The target is a DksA C4-type domain-containing protein from an unclassified Thalassotalea, and the sequence shown may be just one domain of it. Its binding site spans strands, helices and a loop, mixing exposed aromatic side chains with many charged ones. The binder is a nanobody, numbered sequentially along its chain rather than by an antibody scheme. All structures and binding effects here are computed, not measured.

Target sequence: MIDNKDLLEQFRRFIWQNKTANAIELSIETVDWNGSEPRLKYQVVKILPHDANEQQVEAAMQDLCANSNYFATCALCKKPELAGKMYDEYLCQRCAKSQ

Starting nanobody: QVQLVESGGGSVQPGESLRLSCQASGRSISTFIMAWYRQAPGKQRELVARIAPTGLISYGDSAWGRFTISRDNTRNTVYLQMTSLNVEDTAVYYCNGELRSASPFEEDEEYWGRGTQVTVSS

Modelled complex:
């Protein structure tokens, strides 16, 4: 069972930043299905001022972790996953196949 | 297989800088997520910084504003530039490489170096 206070720690590995002269861009990993073969992509999902402090960046990442369009936790194995790797709202592909 | 070898560790005084290097061999790191972790005595290993194949970066809490990760795919090397070091940065620093699969049915690959000691003391 995943501890609620670990939510950001569970999904931080999928969140990335790029600091430019004008902004901090937050990106997430997504899975793009092209019919038969998935591909990992990086998509910018949030833009912060270039001078955002650590607390502001952390809060933005926490908001992203709560977005079920991006991330999910398998109800059976409790493993954090990208939404694009899920079978449905509740199960990852591996657990769905074992049912 | 991938072997990762860290170098550049040593003893420094507070306020000084160090640059760590991680030389990879066996395979190109161009498609790997590369990272630095550290572990101080009696503490859990923690992320310092992570860099994607695209150059996107994710920093751990301890590195914000002071440390810079970079990669040179042509030399198959990853760097950690550390500035404004303090005694709390004393730890063994580990290089890590991860190859993530887009497929939910395949496992990711992960490789670790043996670590290099960084000691900050007056």
């Amino acid at each position: 069972m995943i501890d609620n206070k670990d939510l950001l720690e569970q999904f931080r590995r999928f969140i990335w930043q790029n600091k430019t002269a004008n902004a901090i861009e937050l990106s997430i990993e997504t899975v793009d299905w092209n019919g038969s073969e998935p591909r990992l992509k990086y998509q910018v999902v949030k833009i912060l001022p270039h001078d955002a402090n650590e607390q502001q960046v952390e809060a933005a990442m926490q908001d992203l972790c709560a977005n079920s369009n991006y991330f999910a936790t398998c109800a059976l194995c409790k493993k954090p996953e990208l939404a694009g790797k899920m079978y449905d709202e509740y199960l990852c592909q591996r657990c769905a196949k074992s049912q | 297989q991938v072997q990762l070898v860290e170098s550049g560790g040593g003893s420094v005084q507070p306020g000084e800088s160090l640059r760590l290097s991680c030389q990879a061999s066996g395979r190109s790191i161009s498609t790997f997520i590369m990272a630095w972790y550290r572990q101080a005595p009696g503490k859990q290993r923690e992320l310092v910084a992570r860099i994607a194949p695209t150059g996107l970066i994710s920093y751990g809490d301890s590195a914000w504003g002071r440390f810079t990760i970079s990669r040179d795919n042509t030399r198959n090397t990853v760097y950690l530039q550390m500035t404004s070091l303090n005694v709390e940065d004393t730890a063994v620093y580990y290089c890590n490489g991860e190859l993530r699969s887009a497929s939910p049915f395949e496992e990711d690959e992960e490789y670790w170096g043996r670590g290099t000691q960084v000691t900050v003391s007056s």

At the start, the binder's CDR1 and CDR2 loops gather around target W16 and Y42, while CDR3 reaches from target R13 across L40 to R94. Each round applies its swaps to the running best.

## Round 1: positions 50, 100, 101 and 108

Q: Binder R50 rests on target R13 and W16, R100 forms a salt bridge with target E29, S101's backbone bonds to target K85, and D108 pairs with target R13. What's the predicted binding outcome of R50V, R100H, S101N and D108V?

A: No meaningful shift, so the running best stays. V50 keeps the packing and H100 hydrogen-bonds to E29, while N101 and V108 contribute little. New backbone bonds to target R12 and L40 may offset the lost salt bridges.

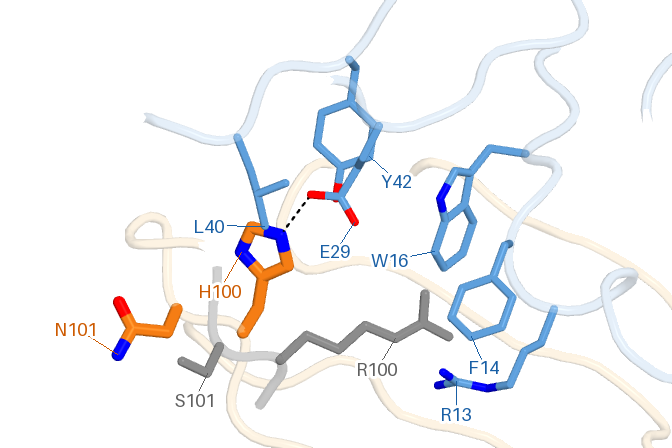
R100H and S101N near target R13, E29 and L40, with old side chains gray, new ones orange and target residues blue. These views use one predicted model apiece and draw its polar contacts as dashes; some don't hold up in repeat predictions, and the text doesn't count them.

## Round 2: position 58

Q: Binder S58 hydrogen-bonds to the backbone of target I15 and leans on target W16. Choose one label for the predicted effect of S58P: beneficial, detrimental or neutral.

A: Detrimental, and severely so; the swap is dropped. No reliable bound structure emerges. Proline lacks serine's hydroxyl and restricts the backbone, which may matter with these particular neighbors, but there are no contacts to confirm it.

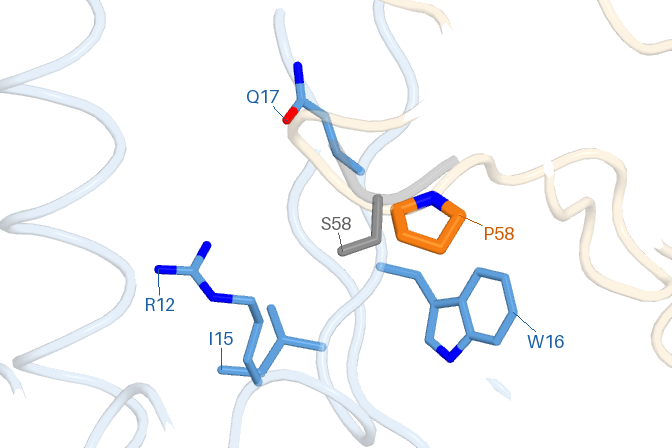
S58P beside target R12, I15, W16 and Q17.

## Round 3: positions 59 and 103

Q: Binder Y59 only grazes target R12 and Q17, and S103 grazes target P38 and K85. If the running best acquires Y59F and S103H, which way is binding expected to move?

A: Upward, most likely, and both swaps are carried forward. F59 settles against Q17 and H103 against P38. Firmer packing at two marginal positions plausibly explains the gain, though neither swap can be credited alone.

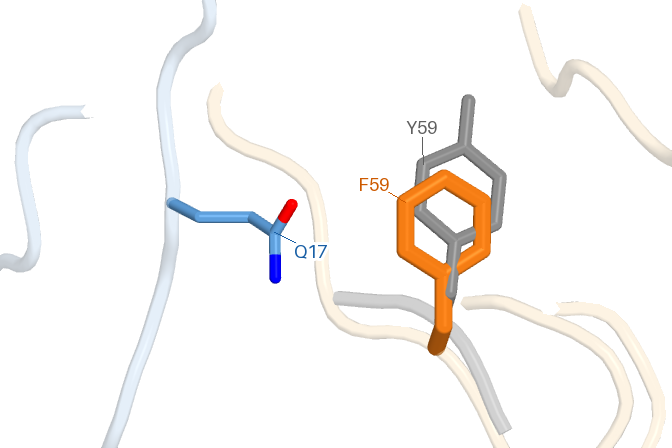
Y59F beside target Q17.

## Round 4: position 98

Q: Binder E98 forms a salt bridge with target R13. With E98D, is modelled binding tightened or loosened?

A: Seemingly neither, so E98 stays. The shorter aspartate still reaches R13. Several CDR2 hydrogen bonds rearrange along target I15 and Q17, apparently an even trade.

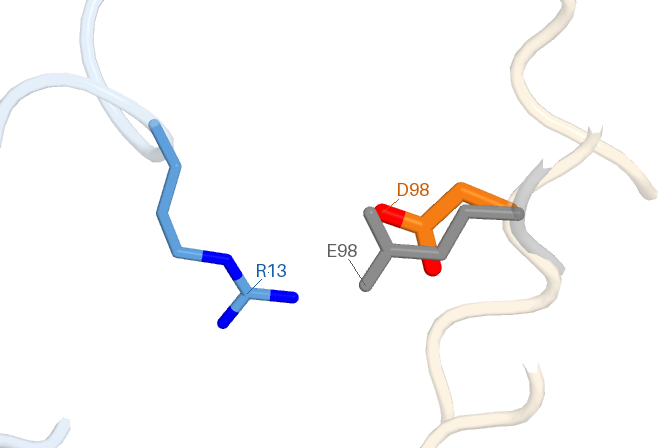
E98D beside target R13.

## Round 5: positions 33, 53, 57 and 103

Q: Binder I33 contacts target W16, P53 skims target Y42, I57 shares a backbone bond with target Q17, and H103 lies on target P38. Do I33Y, P53L, I57Y and H103R reduce predicted affinity?

A: Yes, it seems to fall sharply, and none is kept. Y33 adds a hydrogen bond to Y42, Y57 packs against Q17 and R103 pairs with target E37, but L53 has no steady partner and binder R100 loses some packing. These contacts don't explain so large a drop; crowding or an altered CDR2 shape is possible.

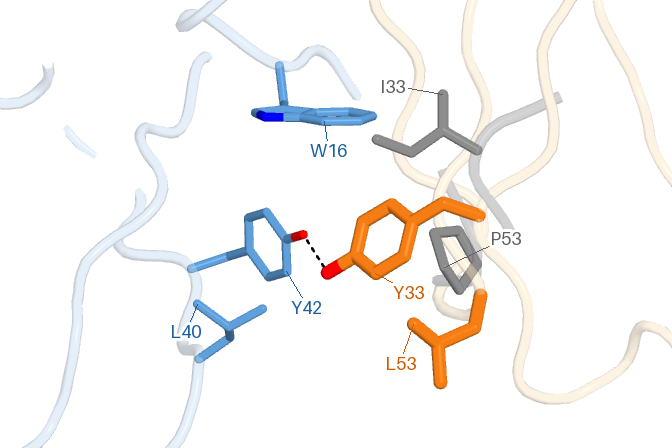
I33Y and P53L near target W16, L40 and Y42.

## Round 6: positions 50, 52, 56 and 57

Q: Binder R50, A52 and L56 all touch target W16, the latter two also touch target Y42, and I57 bonds to target Q17's backbone. Identify the predicted impact of R50L, A52Y, L56F and I57R on binding strength.

A: It decreases greatly, and the set is discarded. The variant has no dependable binding pose. Two added rings may overfill the space around W16 and Y42, though no swap is isolated.

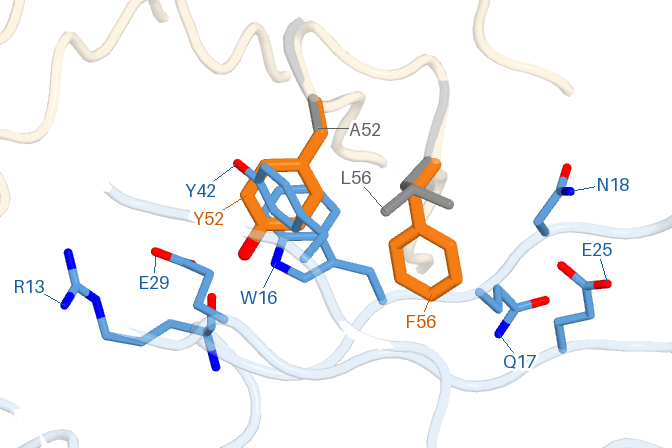
L56F and A52Y near target W16, N18 and Y42, with the variant laid onto the earlier design's pose.

## Round 7: position 56

Q: Binder L56 lies across target W16, N18 and Y42. What's the predicted binding outcome of L56P?

A: A reduction, so leucine stays. P56 keeps both aromatic partners but misses N18, and binder T54 slips off Y42. Proline probably covers this surface less well and may bend the loop.

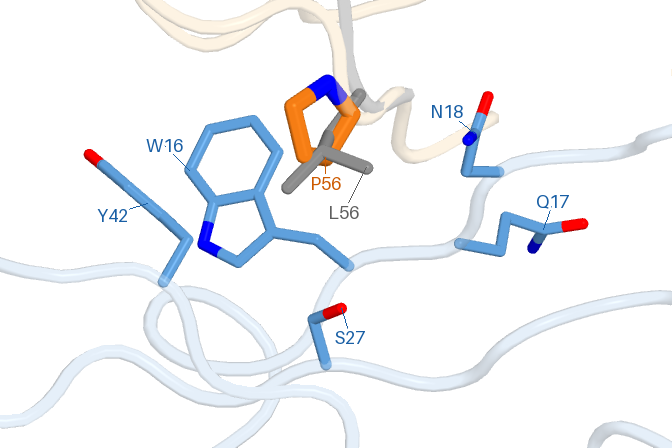
L56P among target W16, N18 and Y42.

## Round 8: positions 102 and 107

Q: Binder A102 nestles against target P38, R39 and L40, and E107 pairs with target R94. Are A102V and E107F together predicted to be beneficial, detrimental or neutral?

A: Detrimental, and neither is kept. V102 additionally reaches target V31, and F107 lies against R94 and target K97. The extra packing perhaps fails to repay the lost salt bridge and binder R100's lost hold on target R13.

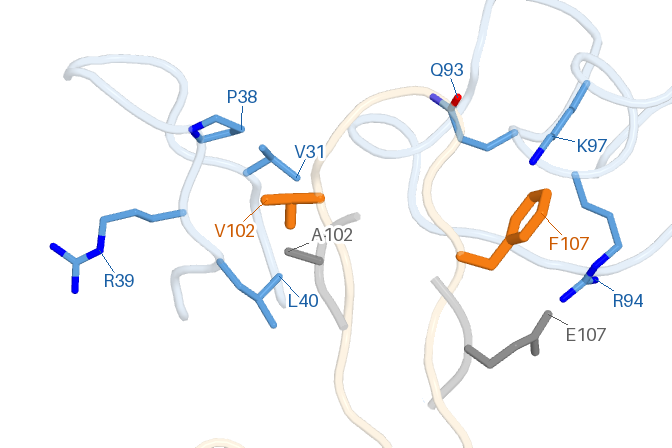
A102V and E107F near target V31, P38, L40, R94 and K97.

## Round 9: positions 57, 98, 101 and 103

Q: Binder I57 and S101 bond through their backbones to target Q17 and K85, respectively; E98 pairs with target R13, and H103 touches target P38. Were the running best to acquire I57L, E98D, S101T and H103D, where would predicted binding go?

A: Probably nowhere, and the running best stands. D98 and T101 preserve their interactions, while L57 and D103 only brush the target. New bonds from binder R50 to target I15 and from binder S58 to Q17 may compensate.

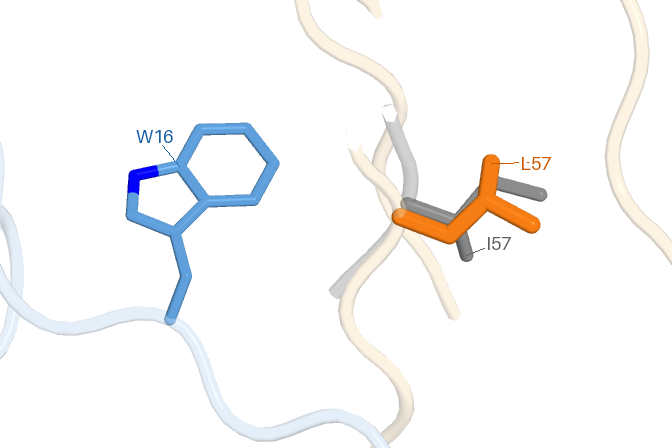
I57L near target W16, with the old binder laid onto the new pose.

## Round 10: positions 33, 57, 58 and 105

Q: Binder I33 and S58 touch target W16, S58 and I57 bond to the backbone at target I15 and Q17, and F105 lies on target Q93 and K97. With I33S, I57L, S58P and F105L, is modelled binding tightened or loosened?

A: Seemingly neither, so nothing is carried forward. S33 and P58 still meet W16, L57 keeps its backbone bond, and L105 covers Q93, K97 and target R94. Proline at 58, so damaging in round 2, is tolerated in this company. The contacts don't reveal why.

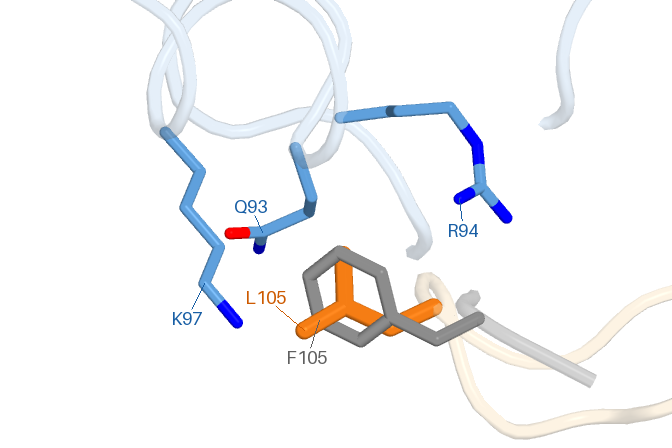
F105L beside target Q93, R94 and K97.

## Round 11: positions 52 and 54

Q: Binder A52 sits against target W16 and Y42, and T54 touches Y42. Do A52I and T54V reduce predicted affinity?

A: Yes, it seems to decrease, and both are dropped. I52 touches both rings, but V54 loses steady contact. The bulkier isoleucine may hold the loop away from Y42, or threonine's hydroxyl may help shape it.

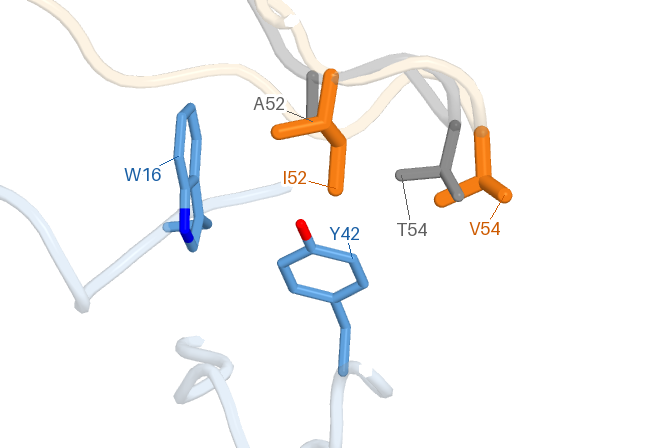
A52I and T54V beside target W16 and Y42.

## Round 12: positions 51, 57, 100 and 105

Q: Binder I51 skims target W16, I57 bonds to target Q17's backbone, R100 engages target R13 and E29, and F105 lies on target Q93 and K97. How do I51F, I57V, R100Q and F105M affect computed binding strength?

A: It decreases, so the running best stays. F51 and V57 change little locally. Q100 keeps a hydrogen bond to E29 but no salt bridge, M105 loses a backbone bond to target R94, and binder D108 parts from R13. These losses probably add up.

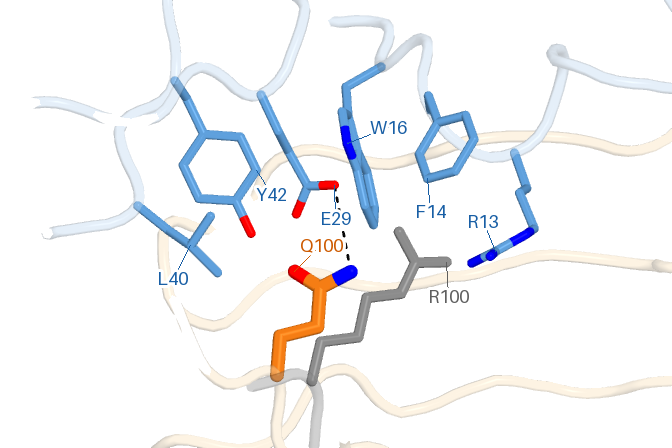
R100Q near target R13, E29 and L40.

## Round 13: position 100

Q: Binder R100 pairs with target E29 and bonds to the backbone of target R13, despite lying near its like charge. What's the predicted binding outcome of R100Y?

A: A reduction, and the swap is not kept. Y100 packs among target F14, L40, L82 and K85, hydrogen-bonding to K85 and target E81. Arginine's interactions vanish, as does binder D108's salt bridge to R13, and in this background the new contacts apparently fall short.

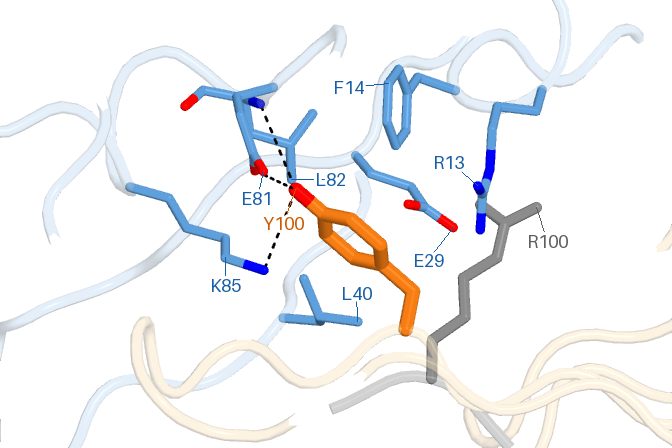
R100Y among target R13, F14, E29, L40, E81, L82 and K85.

## Round 14: positions 57, 58, 59 and 100

Q: Binder I57 and F59 contact target Q17, S58 contacts target I15 and W16, and R100 holds target R13 and E29. Choose a label for the predicted effect of I57T, S58D, F59Y and R100Y: beneficial, detrimental or neutral.

A: Beneficial, and all are carried forward. T57 and the restored Y59 make only glancing contact. D58 forms a salt bridge with target R12 and packs against W16 and Q17, while Y100 sits among target F14, L40, L82 and K85 and bonds to target E81 and L82's backbone.

Since R100Y alone did worse, the gain depends on the CDR2 swaps. An acid facing R12 is a plausible contributor, but D58 is not tested alone.

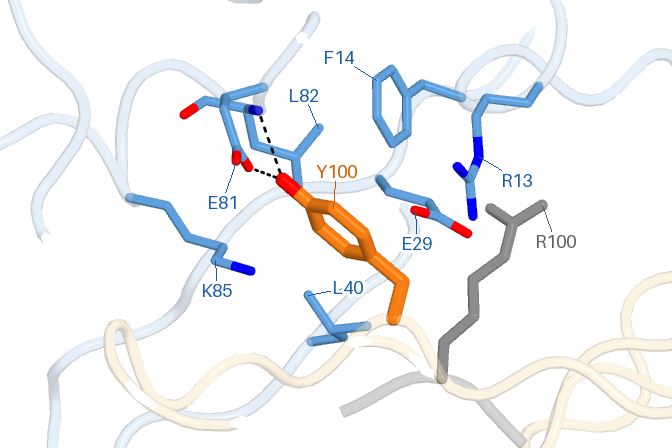
R100Y among target F14, L40, E81, L82 and K85.

## Round 15: position 98

Q: Binder E98 still pairs with target R13. If the running best acquires E98A, which way is binding expected to move?

A: Downward, most likely, so the acid stays. A98 has no steady partner, and binder Y100 shifts toward R13, losing target F14, L40 and E81. The salt bridge probably both attracts the target and helps seat the tyrosine.

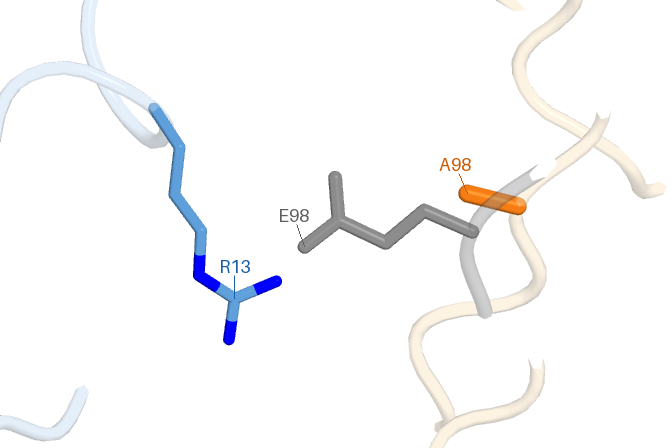
E98A beside target R13.

## Round 16: position 100

Q: Binder Y100 lies among target F14, L40, L82 and K85 and hydrogen-bonds to target E81. With Y100V, is modelled binding tightened or loosened?

A: Loosened, by the look of it, and tyrosine stays. V100 reaches only L40, and binder D108 loses a salt bridge to target K79. Valine is probably too short for this pocket, and it has no hydroxyl to offer.

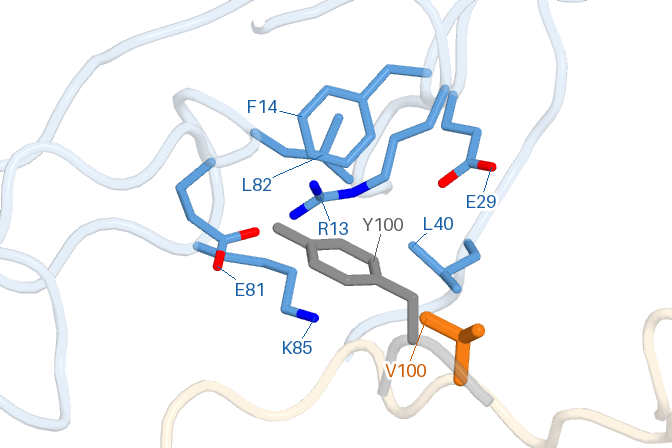
Y100V among target F14, L40, E81, L82 and K85.

## Round 17: position 98

Q: Binder E98 pairs with target R13, close to binder Y100. Does E98D reduce predicted affinity?

A: No, it seems to increase, and the swap is kept. D98 retains the salt bridge, while Y100 adds packing against R13 without leaving its pocket. The shorter acid may hold R13 nearer the ring, which would explain why the same swap was neutral in round 4, with arginine at 100.

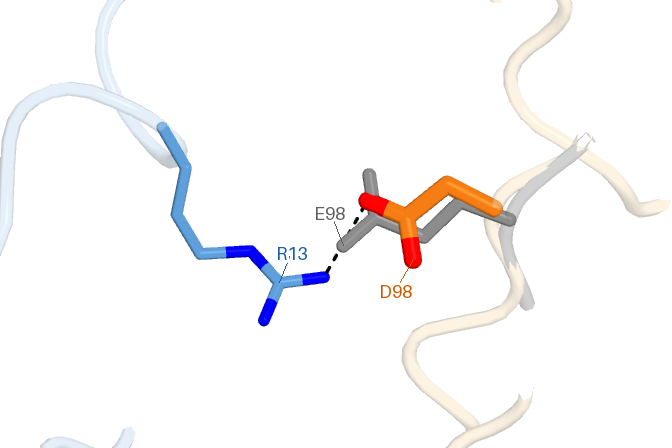
E98D beside target R13.

## The resulting design

The round 17 design is the overall best. It differs from the start by I57T, S58D, E98D, R100Y and S103H, is predicted to bind far better, and has a confidently modelled interface.

Final nanobody: QVQLVESGGGSVQPGESLRLSCQASGRSISTFIMAWYRQAPGKQRELVARIAPTGLTDYGDSAWGRFTISRDNTRNTVYLQMTSLNVEDTAVYYCNGDLYSAHPFEEDEEYWGRGTQVTVSS

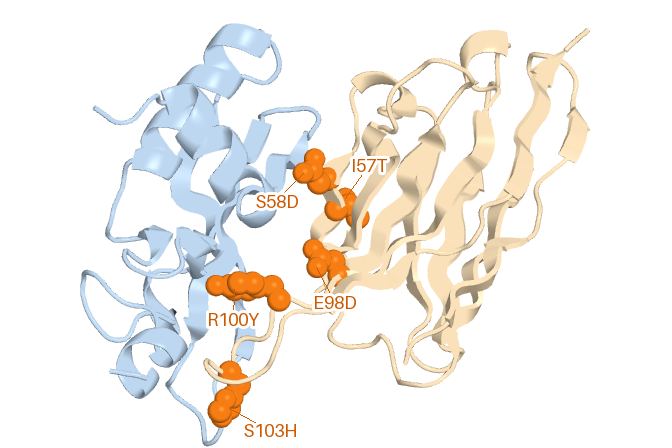
The whole final complex, with the target pale blue, the binder pale orange and side chains that differ from the start as orange spheres.

## What this target wants

Around target W16 and Y42, the predictions favor the close fit of binder I33, A52, T54 and L56, with R50 bonding to the nearby target backbone. Avoid proline at 56, and treat it as risky at 58. Combinations that enlarged position 33 or 52 all fared worse.

They also favor acids facing the target's basic residues: binder D58 at R12, D98 at R13, E107 at R94 and D108 at K79. The evidence is most direct at 98, where removing the charge lowers predicted binding.

At binder position 100, the predictions favor tyrosine, its ring against target R13, F14, L40 and L82 and its hydroxyl available to target E81. Valine does worse, and tyrosine is favored only alongside the CDR2 swaps, so these are best kept together. The rest of CDR3 completes the modelled interface with a small A102 against target L40, H103 on target P38, and a hydrophobic side chain at 105 along target Q93, R94 and K97.